# Tuning a nanobody against an NTF2 fold immunity protein

The starting design was a 113-residue nanobody modelled against a helical surface of an NTF2 fold immunity protein domain-containing protein from Pseudomonas entomophila.

Target sequence: MSAVDTLKGFLEAMLAWEVSLNSKKRSSDYKENSDSRDQINKGARKELAAIFDKFLTERAVAGLGKAKMDALGTGRPPEYEQEILADTLTPEGKGMSVETLRDKGLKQRLKYVFVESPEGPRLNELYIFRGEQVGWARRSSV

Starting nanobody: QVQLQESGGGLVQAGGSLRLSCAASGNISSIFLMGWYRQAPGKEREFVAAIFTSGGTLYADSVKGRFTISRDNAKNTVYLQMNSLKPEDTAVYYCASEGRTYWGQGTQVTVSS

Computed backbone of the complex, before any changes:
Amino acid sequence: MSAVDTLKGFLEAMLAWEVSLNSKKRSSDYKENSDSRDQINKGARKELAAIFDKFLTERAVAGLGKAKMDALGTGRPPEYEQEILADTLTPEGKGMSVETLRDKGLKQRLKYVFVESPEGPRLNELYIFRGEQVGWARRSSV
Amino acid sequence: QVQLQESGGGLVQAGGSLRLSCAASGNISSIFLMGWYRQAPGKEREFVAAIFTSGGTLYADSVKGRFTISRDNAKNTVYLQMNSLKPEDTAVYYCASEGRTYWGQGTQVTVSS
């Protein structure tokens, strides 16, 4: 599987997770019942753990993944609805990188950096473009 | 290893309905997400719908309100109920799991005008 194909799978899984959790966050159970909120958050973390075990390196799970697991941040419009810029696929470090464009909400240009593994490419680092003067800045969370 | 087997495809007139099934077997305890994709002749395979084992769903905009994904965890089977079918829905429909990792062989859906 290419890094582009892996990224498609990852973004689709994360988007499904995000839309589902967003819907639950708007419910009266989530807003008004701390036991229900805790159970919903526990389920959401379990789902993220399964996604991350499939798509991230161990290093990325401990950093990018942990930050997402702690915050459970979701966007409206959804942040994982991104256009993959397949023509940007290029070698980077010991693997490959590919860029995306988020065209809803705050427009963002992101770079996903993959390394090879026995199970195929795995996400290791994520960057956001800060303009020509600054360039790419490392993200602390997926 | 996960094996996926689609069924339920066929020929139907526009406005009609079909129900697709996808049965999973093999290492099914590791499954967290199943979904449907479709590929029309000369086009790229596109996302249709997905469902978590927990019940959360996602739909492509082109099928929202017409298609419903559901699951029977006891049978390790997901379903795609396709209503108000259009000729544009004509494609080979593929079941996939774990974010495009495992694939079925596909089932043909043909919608005639």
């Amino acid at each position: 599987m290419s890094a582009v194909d892996t990224l498609k799978g990852f973004l689709e899984a994360m988007l499904a997770w995000e839309v589902s959790l967003n819907s639950k966050k708007r419910s009266s159970d989530y807003k008004e019942n701390s036991d229900s909120r805790d159970q919903i958050n526990k389920g959401a973390r379990k789902e993220l753990a399964a996604i991350f075990d499939k798509f991230l390196t161990e290093r990325a799970v401990a950093g990018l993944g942990k930050a997402k697991m702690d915050a459970l941040g979701t966007g409206r419009p959804p942040e994982y609805e991104q256009e993959i810029l397949a023509d940007t696929l290029t070698p980077e470090g010991k693997g490959m990188s590919v860029e995306t464009l988020r065209d809803k909400g705050l427009k963002q240009r992101l770079k996903y950096v993959f390394v090879e593994s026995p199970e195929g490419p795995r996400l290791n680092e994520l960057y956001i473009f800060r303009g020509e003067q600054v360039g790419w800045a490392r993200r602390s969370s997926v | 290893q996960v094996q996926l087997q689609e069924s339920g495809g066929g020929l139907v007139q526009a406005g009609g309905s079909l129900r697709l099934s996808c049965a999973a077997s093999g290492n099914i305890s590791s499954i967290f997400l199943m979904g449907w994709y479709r590929q029309a002749p000369g086009k790229e395979r596109e996302f249709v719908a997905a469902i978590f084992t927990s019940g959360g769903t996602l739909y492509a905009d082109s099928v929202k309100g017409r298609f419903t994904i559901s699951r029977d965890n006891a049978k390790n089977t997901v379903y795609l109920q396709m209503n108000s079918l259009k000729p544009e829905d004509t494609a080979v429909y593929y079941c996939a799991s774990e974010g495009r990792t495992y694939w079925g062989q596909g089932t043909q859906v043909t919608v005639s005008s």

Residues are numbered sequentially along each chain, without an antibody numbering scheme. Every structure described here, and every gain, loss or lack of effect, was estimated by computation rather than measured.

All three binding loops met the target. In CDR1, Phe32 lay against target Ala50 and Ile51, and Leu33 against target Ala13. In CDR2, Phe52 and Leu58 covered a largely nonpolar patch around target Ala16, while Ser54 hydrogen-bonded to target Glu47. In CDR3, Arg100 formed a salt bridge with target Glu12, and Thr101 rested on target Lys54. The framework residues Tyr37 and Phe47 also contacted Glu12. Each new design was compared with the reference, meaning the best design up to that point.

## The aromatic residues of CDR1 and CDR2

The mutation F32Y was predicted to destabilize the complex severely. Binder Phe32 had placed its ring against target Ala50 and Ile51, whereas the tyrosine design could not be positioned reliably. Tyrosine adds only a hydroxyl, but burying that group against nonpolar side chains may have cost it its hydrogen bonds to water.

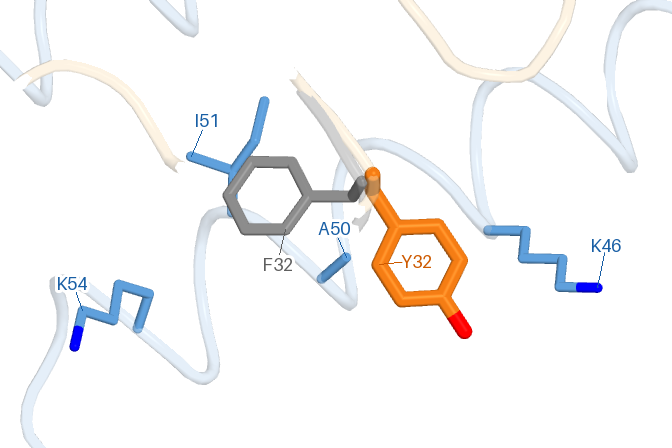
F32Y overlaid on the reference pose near target Ala50, Ile51 and Lys54, with the old side chain gray, the new one orange and target residues blue. These views use one predicted model apiece and draw its polar contacts as dashes; only those that persist from model to model count as bonds in the text.

With F52Y, the nanobody was a much poorer predicted binder. Its Phe52 had fitted among target Ala16, Trp17, Glu47 and Ile51, and no dependable binding mode emerged after the change. One possible reading is that this site had no room for a side chain longer than phenylalanine.

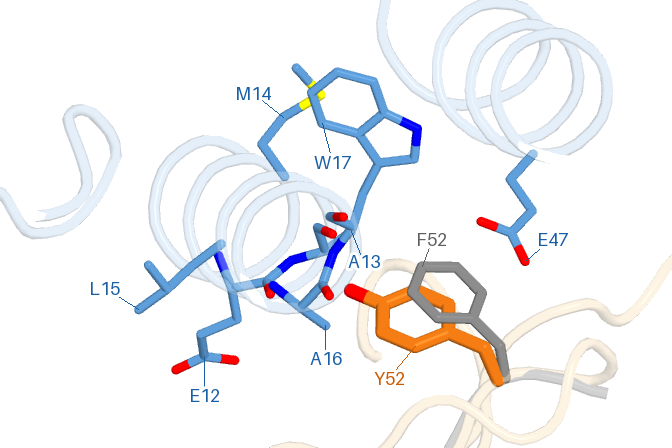
F52Y overlaid on the reference pose, with target Ala13, Ala16, Trp17 and Glu47.

## The margins of CDR2 and CDR3

The G56H design was predicted to bind far more weakly. Binder Gly56 had only grazed target Ser20, yet with histidine there the placement of the nanobody became uncertain. Glycine takes little space and permits backbone angles that other residues resist, and either property could have mattered in this loop.

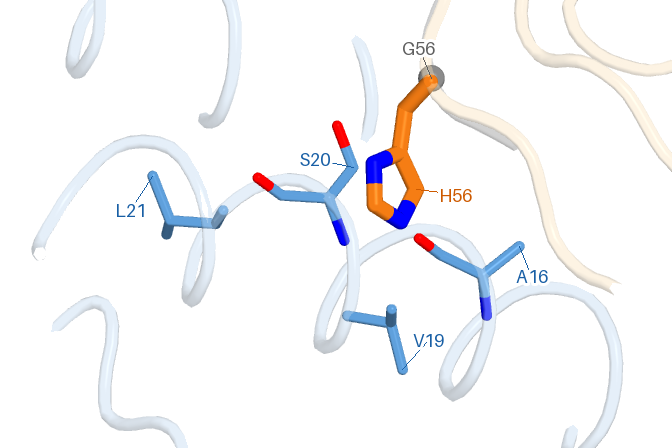
G56H superimposed on the reference pose beside target Ala16, Val19, Ser20 and Leu21.

The modelled interface deteriorated sharply with T101N. Binder Thr101 had leaned against target Lys54, and the asparagine design gave no trustworthy complex. Asparagine lacks the methyl group and branched shape of threonine, which may have suited the hydrocarbon stem of the lysine.

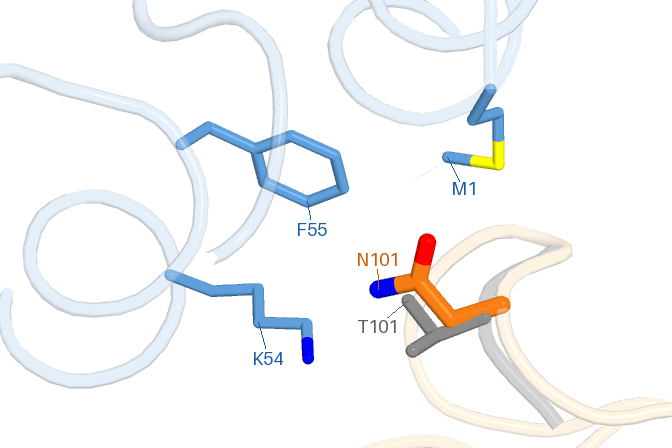
T101N with target Met1, Lys54 and Phe55.

G56L was predicted to destabilize the complex greatly. The light contact between binder Gly56 and target Ser20 gave way to an unresolved arrangement. Because nonpolar leucine fared like the more polar histidine, size or backbone geometry seemed a likelier cause than polarity.

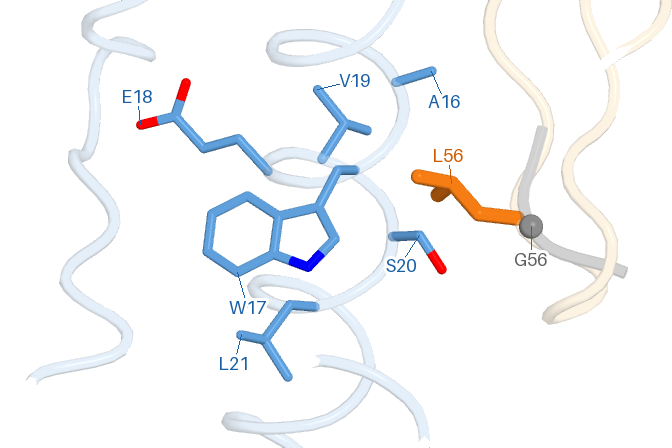
G56L overlaid on the reference pose along target Ala16 to Leu21.

## Contacts along the helix from Lys8 to Ser20

L33G produced a far poorer predicted binder. Binder Leu33 had reached target Ala13, and without that side chain the nanobody found no convincing position. Glycine presumably removed a hydrophobic contact and may also have loosened CDR1.

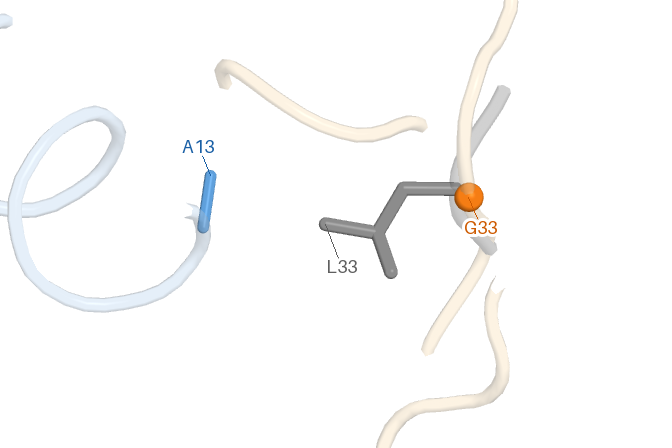
L33G superimposed on the reference pose next to target Ala13.

The L33V design was predicted to bind much more weakly. Valine kept the hydrophobic character of the leucine that had met target Ala13, but no reliable complex resulted. Being shorter and branched closer to the backbone, it may have been unable to reach across to so small a partner.

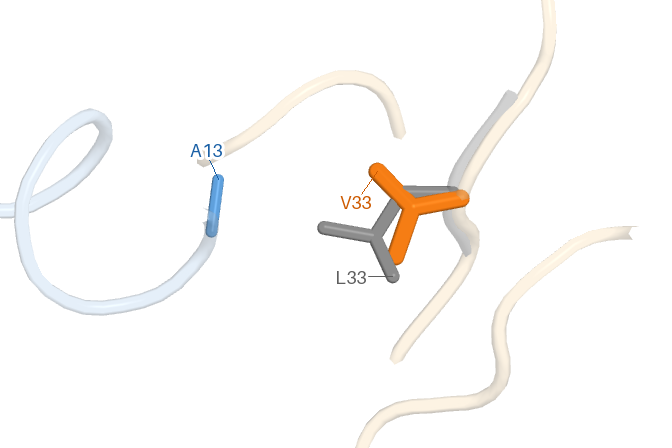
L33V overlaid on the reference pose, with target Ala13.

With R100F, the modelled interface deteriorated severely. Binder Arg100 had lain along target Lys8, Gly9 and Glu12 and paired its charge with the glutamate. Phenylalanine removed a positive charge near Lys8, but it cannot form a salt bridge, and this design had no well-defined orientation. The attraction to Glu12 probably outweighed any repulsion from Lys8.

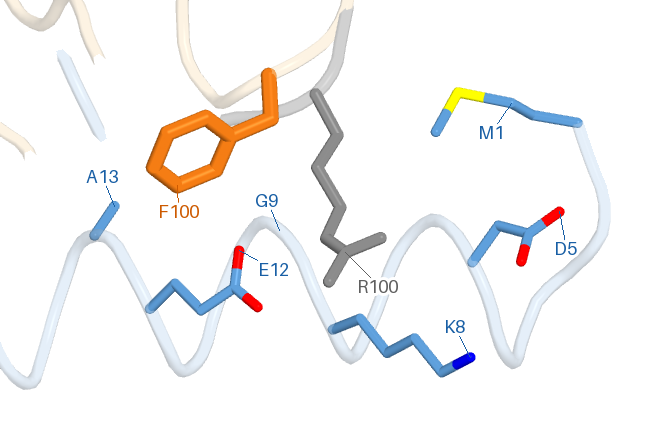
R100F superimposed on the reference pose near target Asp5, Lys8, Gly9 and Glu12.

G56D made the nanobody a much poorer predicted binder. Where glycine had skimmed target Ser20, no contacts could be assigned to aspartate with confidence. Aromatic, aliphatic and acidic replacements had now behaved alike, strengthening the inference that binder position 56 needed the compactness or backbone freedom of glycine.

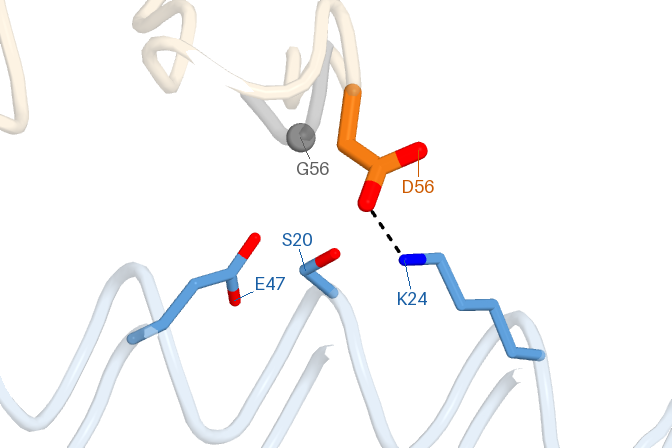
G56D with target Ser20, Lys24 and Glu47.

T57L was predicted to stabilize the complex, and this design became the reference. Binder Thr57, in CDR2, had brushed target Val19, while leucine brushed both Ala16 and Val19. A hydrophobic side chain is compatible with those neighbours, although such faint contacts did not fully explain the gain.

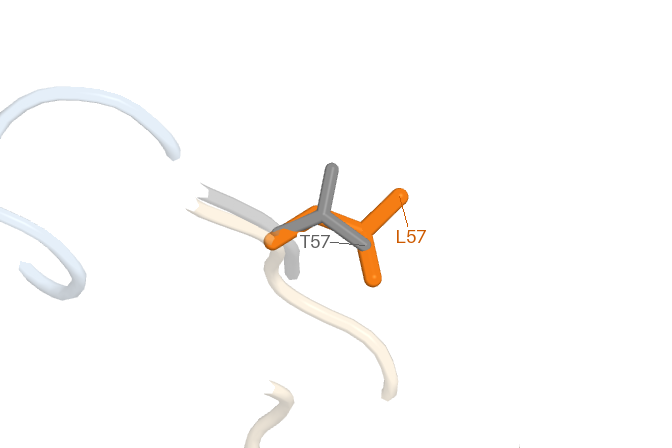
T57L, with no target residue near enough to be drawn.

Added to the T57L reference, L33R was predicted to destabilize the complex strongly. It put a long, charged side chain where leucine had met target Ala13, and the binding mode became uncertain. Although target Glu12 lay nearby as a possible partner, the site appeared to prefer a nonpolar group of the right length.

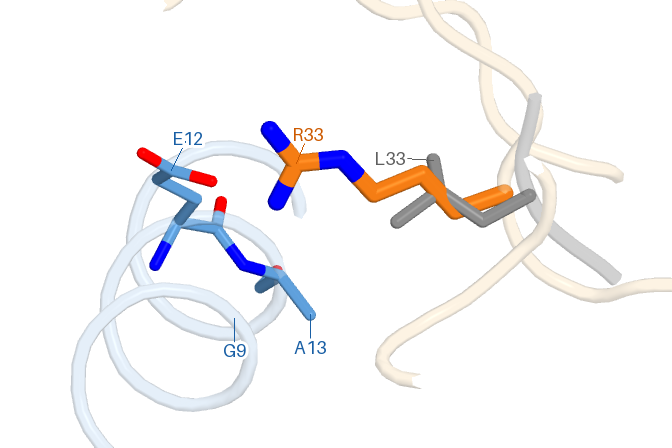
L33R overlaid on the reference pose beside target Gly9, Glu12 and Ala13.

## CDR3 near Lys54 and CDR1 near Ala13

With E98N, the modelled interface improved greatly, and the mutation was carried forward alongside T57L. Binder Glu98 had made only glancing contact with target Lys54 and Phe55, and Asn98 did the same, so the contacts did not account for the result. A neutral amide might be cheaper to shield from water than a carboxylate without a salt bridge, but that remained conjecture.

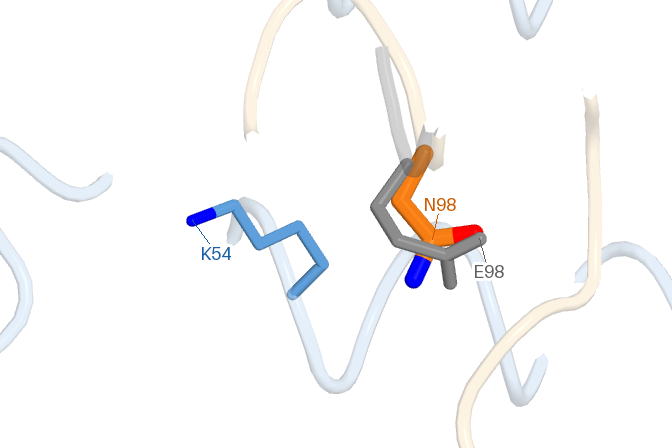
E98N beside target Lys54.

The L33A design was predicted to bind far more weakly than this new reference. Alanine offered only a methyl group in place of the leucine that reached target Ala13, and no credible complex was obtained. Together with glycine, valine and arginine, it suggested that binder position 33 depended on both reach and hydrophobicity.

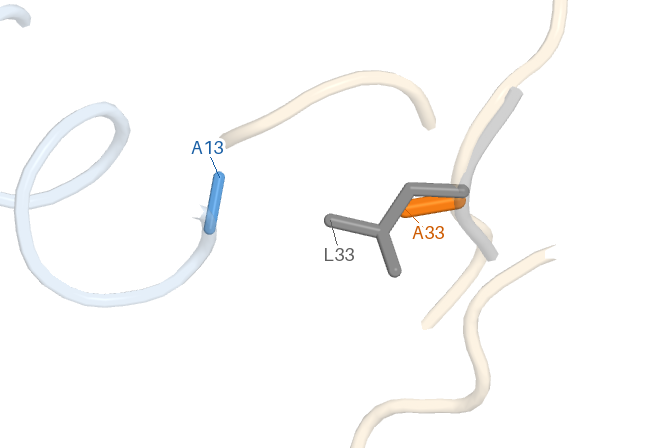
L33A beside target Ala13.

## The surface between Glu12 and Glu47

F52H was predicted to destabilize the complex substantially. Binder His52 hydrogen-bonded to target Ser20 and Glu47 and lay against both, but gave up the contacts of phenylalanine with Ala16, Trp17 and Ile51. Binder Ser54 gained a hydrogen bond to Ser20.

CDR1 also changed partners: Phe32 left target Ala50 and Lys54 for Glu47, and Leu33 moved from target Ala13 to Ala16. The added hydrogen bonds apparently did not repay this disturbance of the packing.

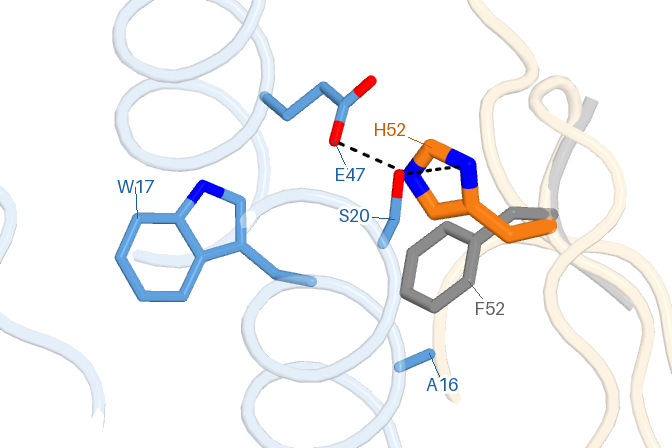
F52H with the earlier binder overlaid on the new pose, showing target Ala16, Trp17, Ser20 and Glu47.

F52N yielded a much better predicted binder and joined T57L and E98N in the reference. Binder Asn52 stayed against target Ala16 and hydrogen-bonded to its backbone, while giving up the ring's contacts with Trp17, Glu47 and Ile51. Binder Phe32 gained contacts with target Ala13 and Phe55, and Leu33 with target Glu12. In the framework, Glu44 lost a salt bridge to target Lys8, and Asp61 no longer sat near the like charge of target Glu81.

Polarity alone could not explain this, given the results with tyrosine and histidine. More plausibly, the small amide supplied a well-placed hydrogen bond while letting CDR1 settle more fully against the target than any of the rings allowed.

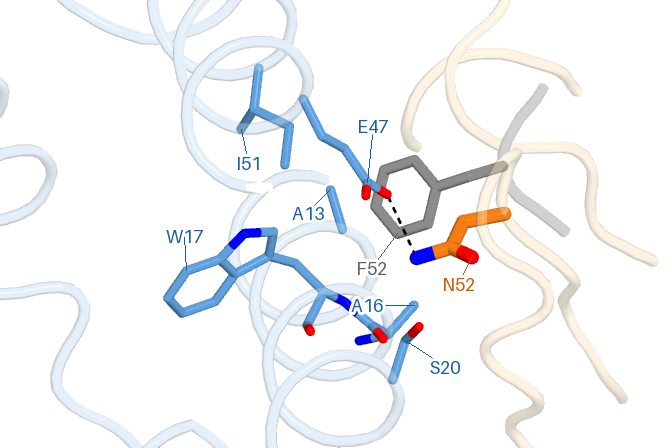
F52N among target Ala13, Ala16, Trp17, Ser20, Glu47 and Ile51.

The modelled interface deteriorated greatly with L58W. In the reference, binder Leu58 nestled against target Glu12, Leu15 and Ala16, whereas the tryptophan design could not be placed with any assurance. The rigid indole was probably too bulky for this close approach to the helix.

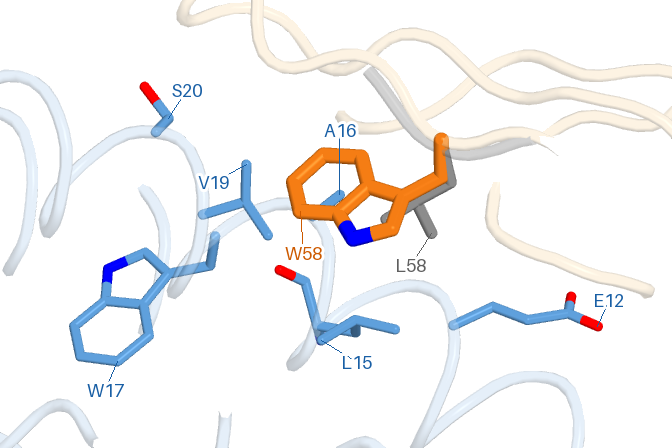
L58W superimposed on the reference pose near target Glu12, Leu15, Ala16 and Val19.

The charge reversal R100E gave a design predicted to bind much more weakly. Binder Arg100 had formed a salt bridge with target Glu12 and contacted Lys8 and Gly9. Glu100 lost those interactions and set its negative charge against Glu12, which also lost its contact with binder Phe47. As with R100F, the result suggested that this position needed to complement Glu12 more than Lys8.

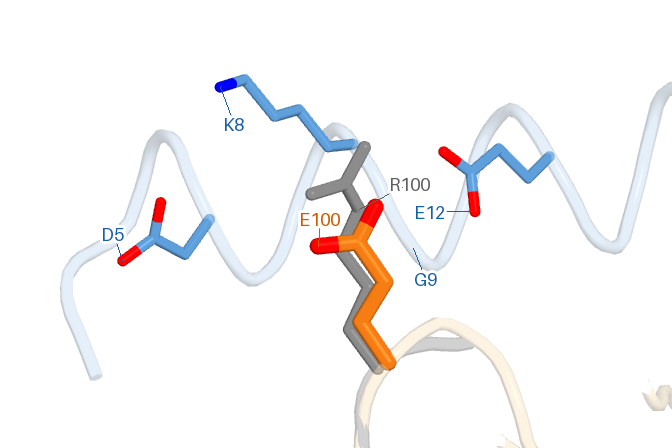
R100E with target Asp5, Lys8, Gly9 and Glu12.

S54F left predicted binding essentially unchanged, and the reference kept its serine. Binder Ser54 had hydrogen-bonded to target Ser20 and Glu47. Phenylalanine instead spread across target Ser20, Leu21, Lys24, Ile40, Gly43 and Ala44, while binder Phe32 lost its contact with target Ala13. The broader packing seemed only to balance what had been given up.

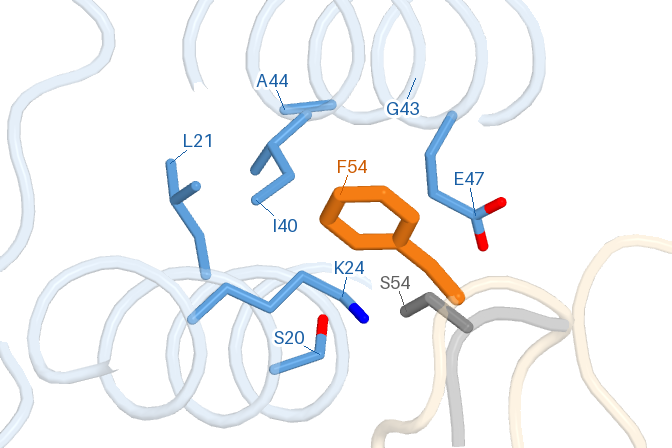
S54F among target Ser20, Leu21, Lys24, Ile40, Ala44 and Glu47.

## The interface as a whole

The best design overall was T57L+E98N+F52N, which was predicted to bind far more tightly than the starting nanobody and had a confidently modelled interface.

Final nanobody: QVQLQESGGGLVQAGGSLRLSCAASGNISSIFLMGWYRQAPGKEREFVAAINTSGGLLYADSVKGRFTISRDNAKNTVYLQMNSLKPEDTAVYYCASNGRTYWGQGTQVTVSS

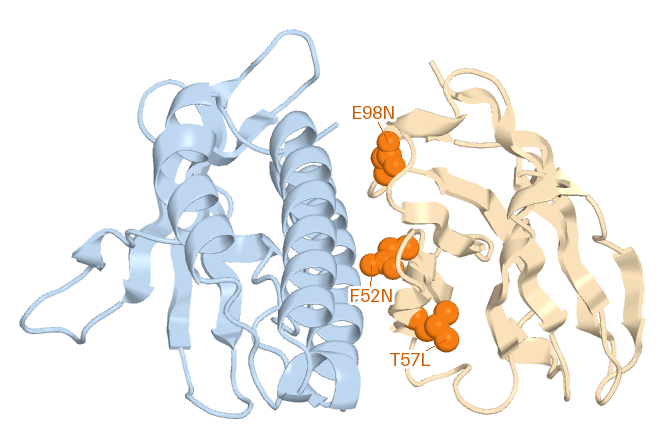
The whole final complex, with the target pale blue, the binder pale orange and the side chains changed by T57L+E98N+F52N as orange spheres.

The predictions favored a binder that surrounded target Glu12, with a salt bridge from Arg100, a hydrogen bond from Tyr37 and packing from Phe47. They also favored closely fitted nonpolar side chains: Phe32 against target Ala13, Ala50, Ile51 and Phe55, Leu33 against Ala13, and Leu58 against Leu15 and Ala16, with Thr101 resting on target Lys54.

Binder position 52 did best with a small amide able to bond to the backbone of target Ala16, while position 54 accepted either a hydrogen-bonding serine or a packing phenylalanine. At the margins, nonpolar leucine was preferred at 57 and neutral asparagine at 98, for reasons the contacts left unclear.

The predictions argued against replacing Gly56, shortening or charging Leu33, removing the positive charge at 100, and introducing tyrosine at 32, a polar ring at 52, tryptophan at 58 or asparagine at 101. On this surface, extra hydrogen bonds or broader contact appeared to help only when the neighbouring CDR1 packing was preserved.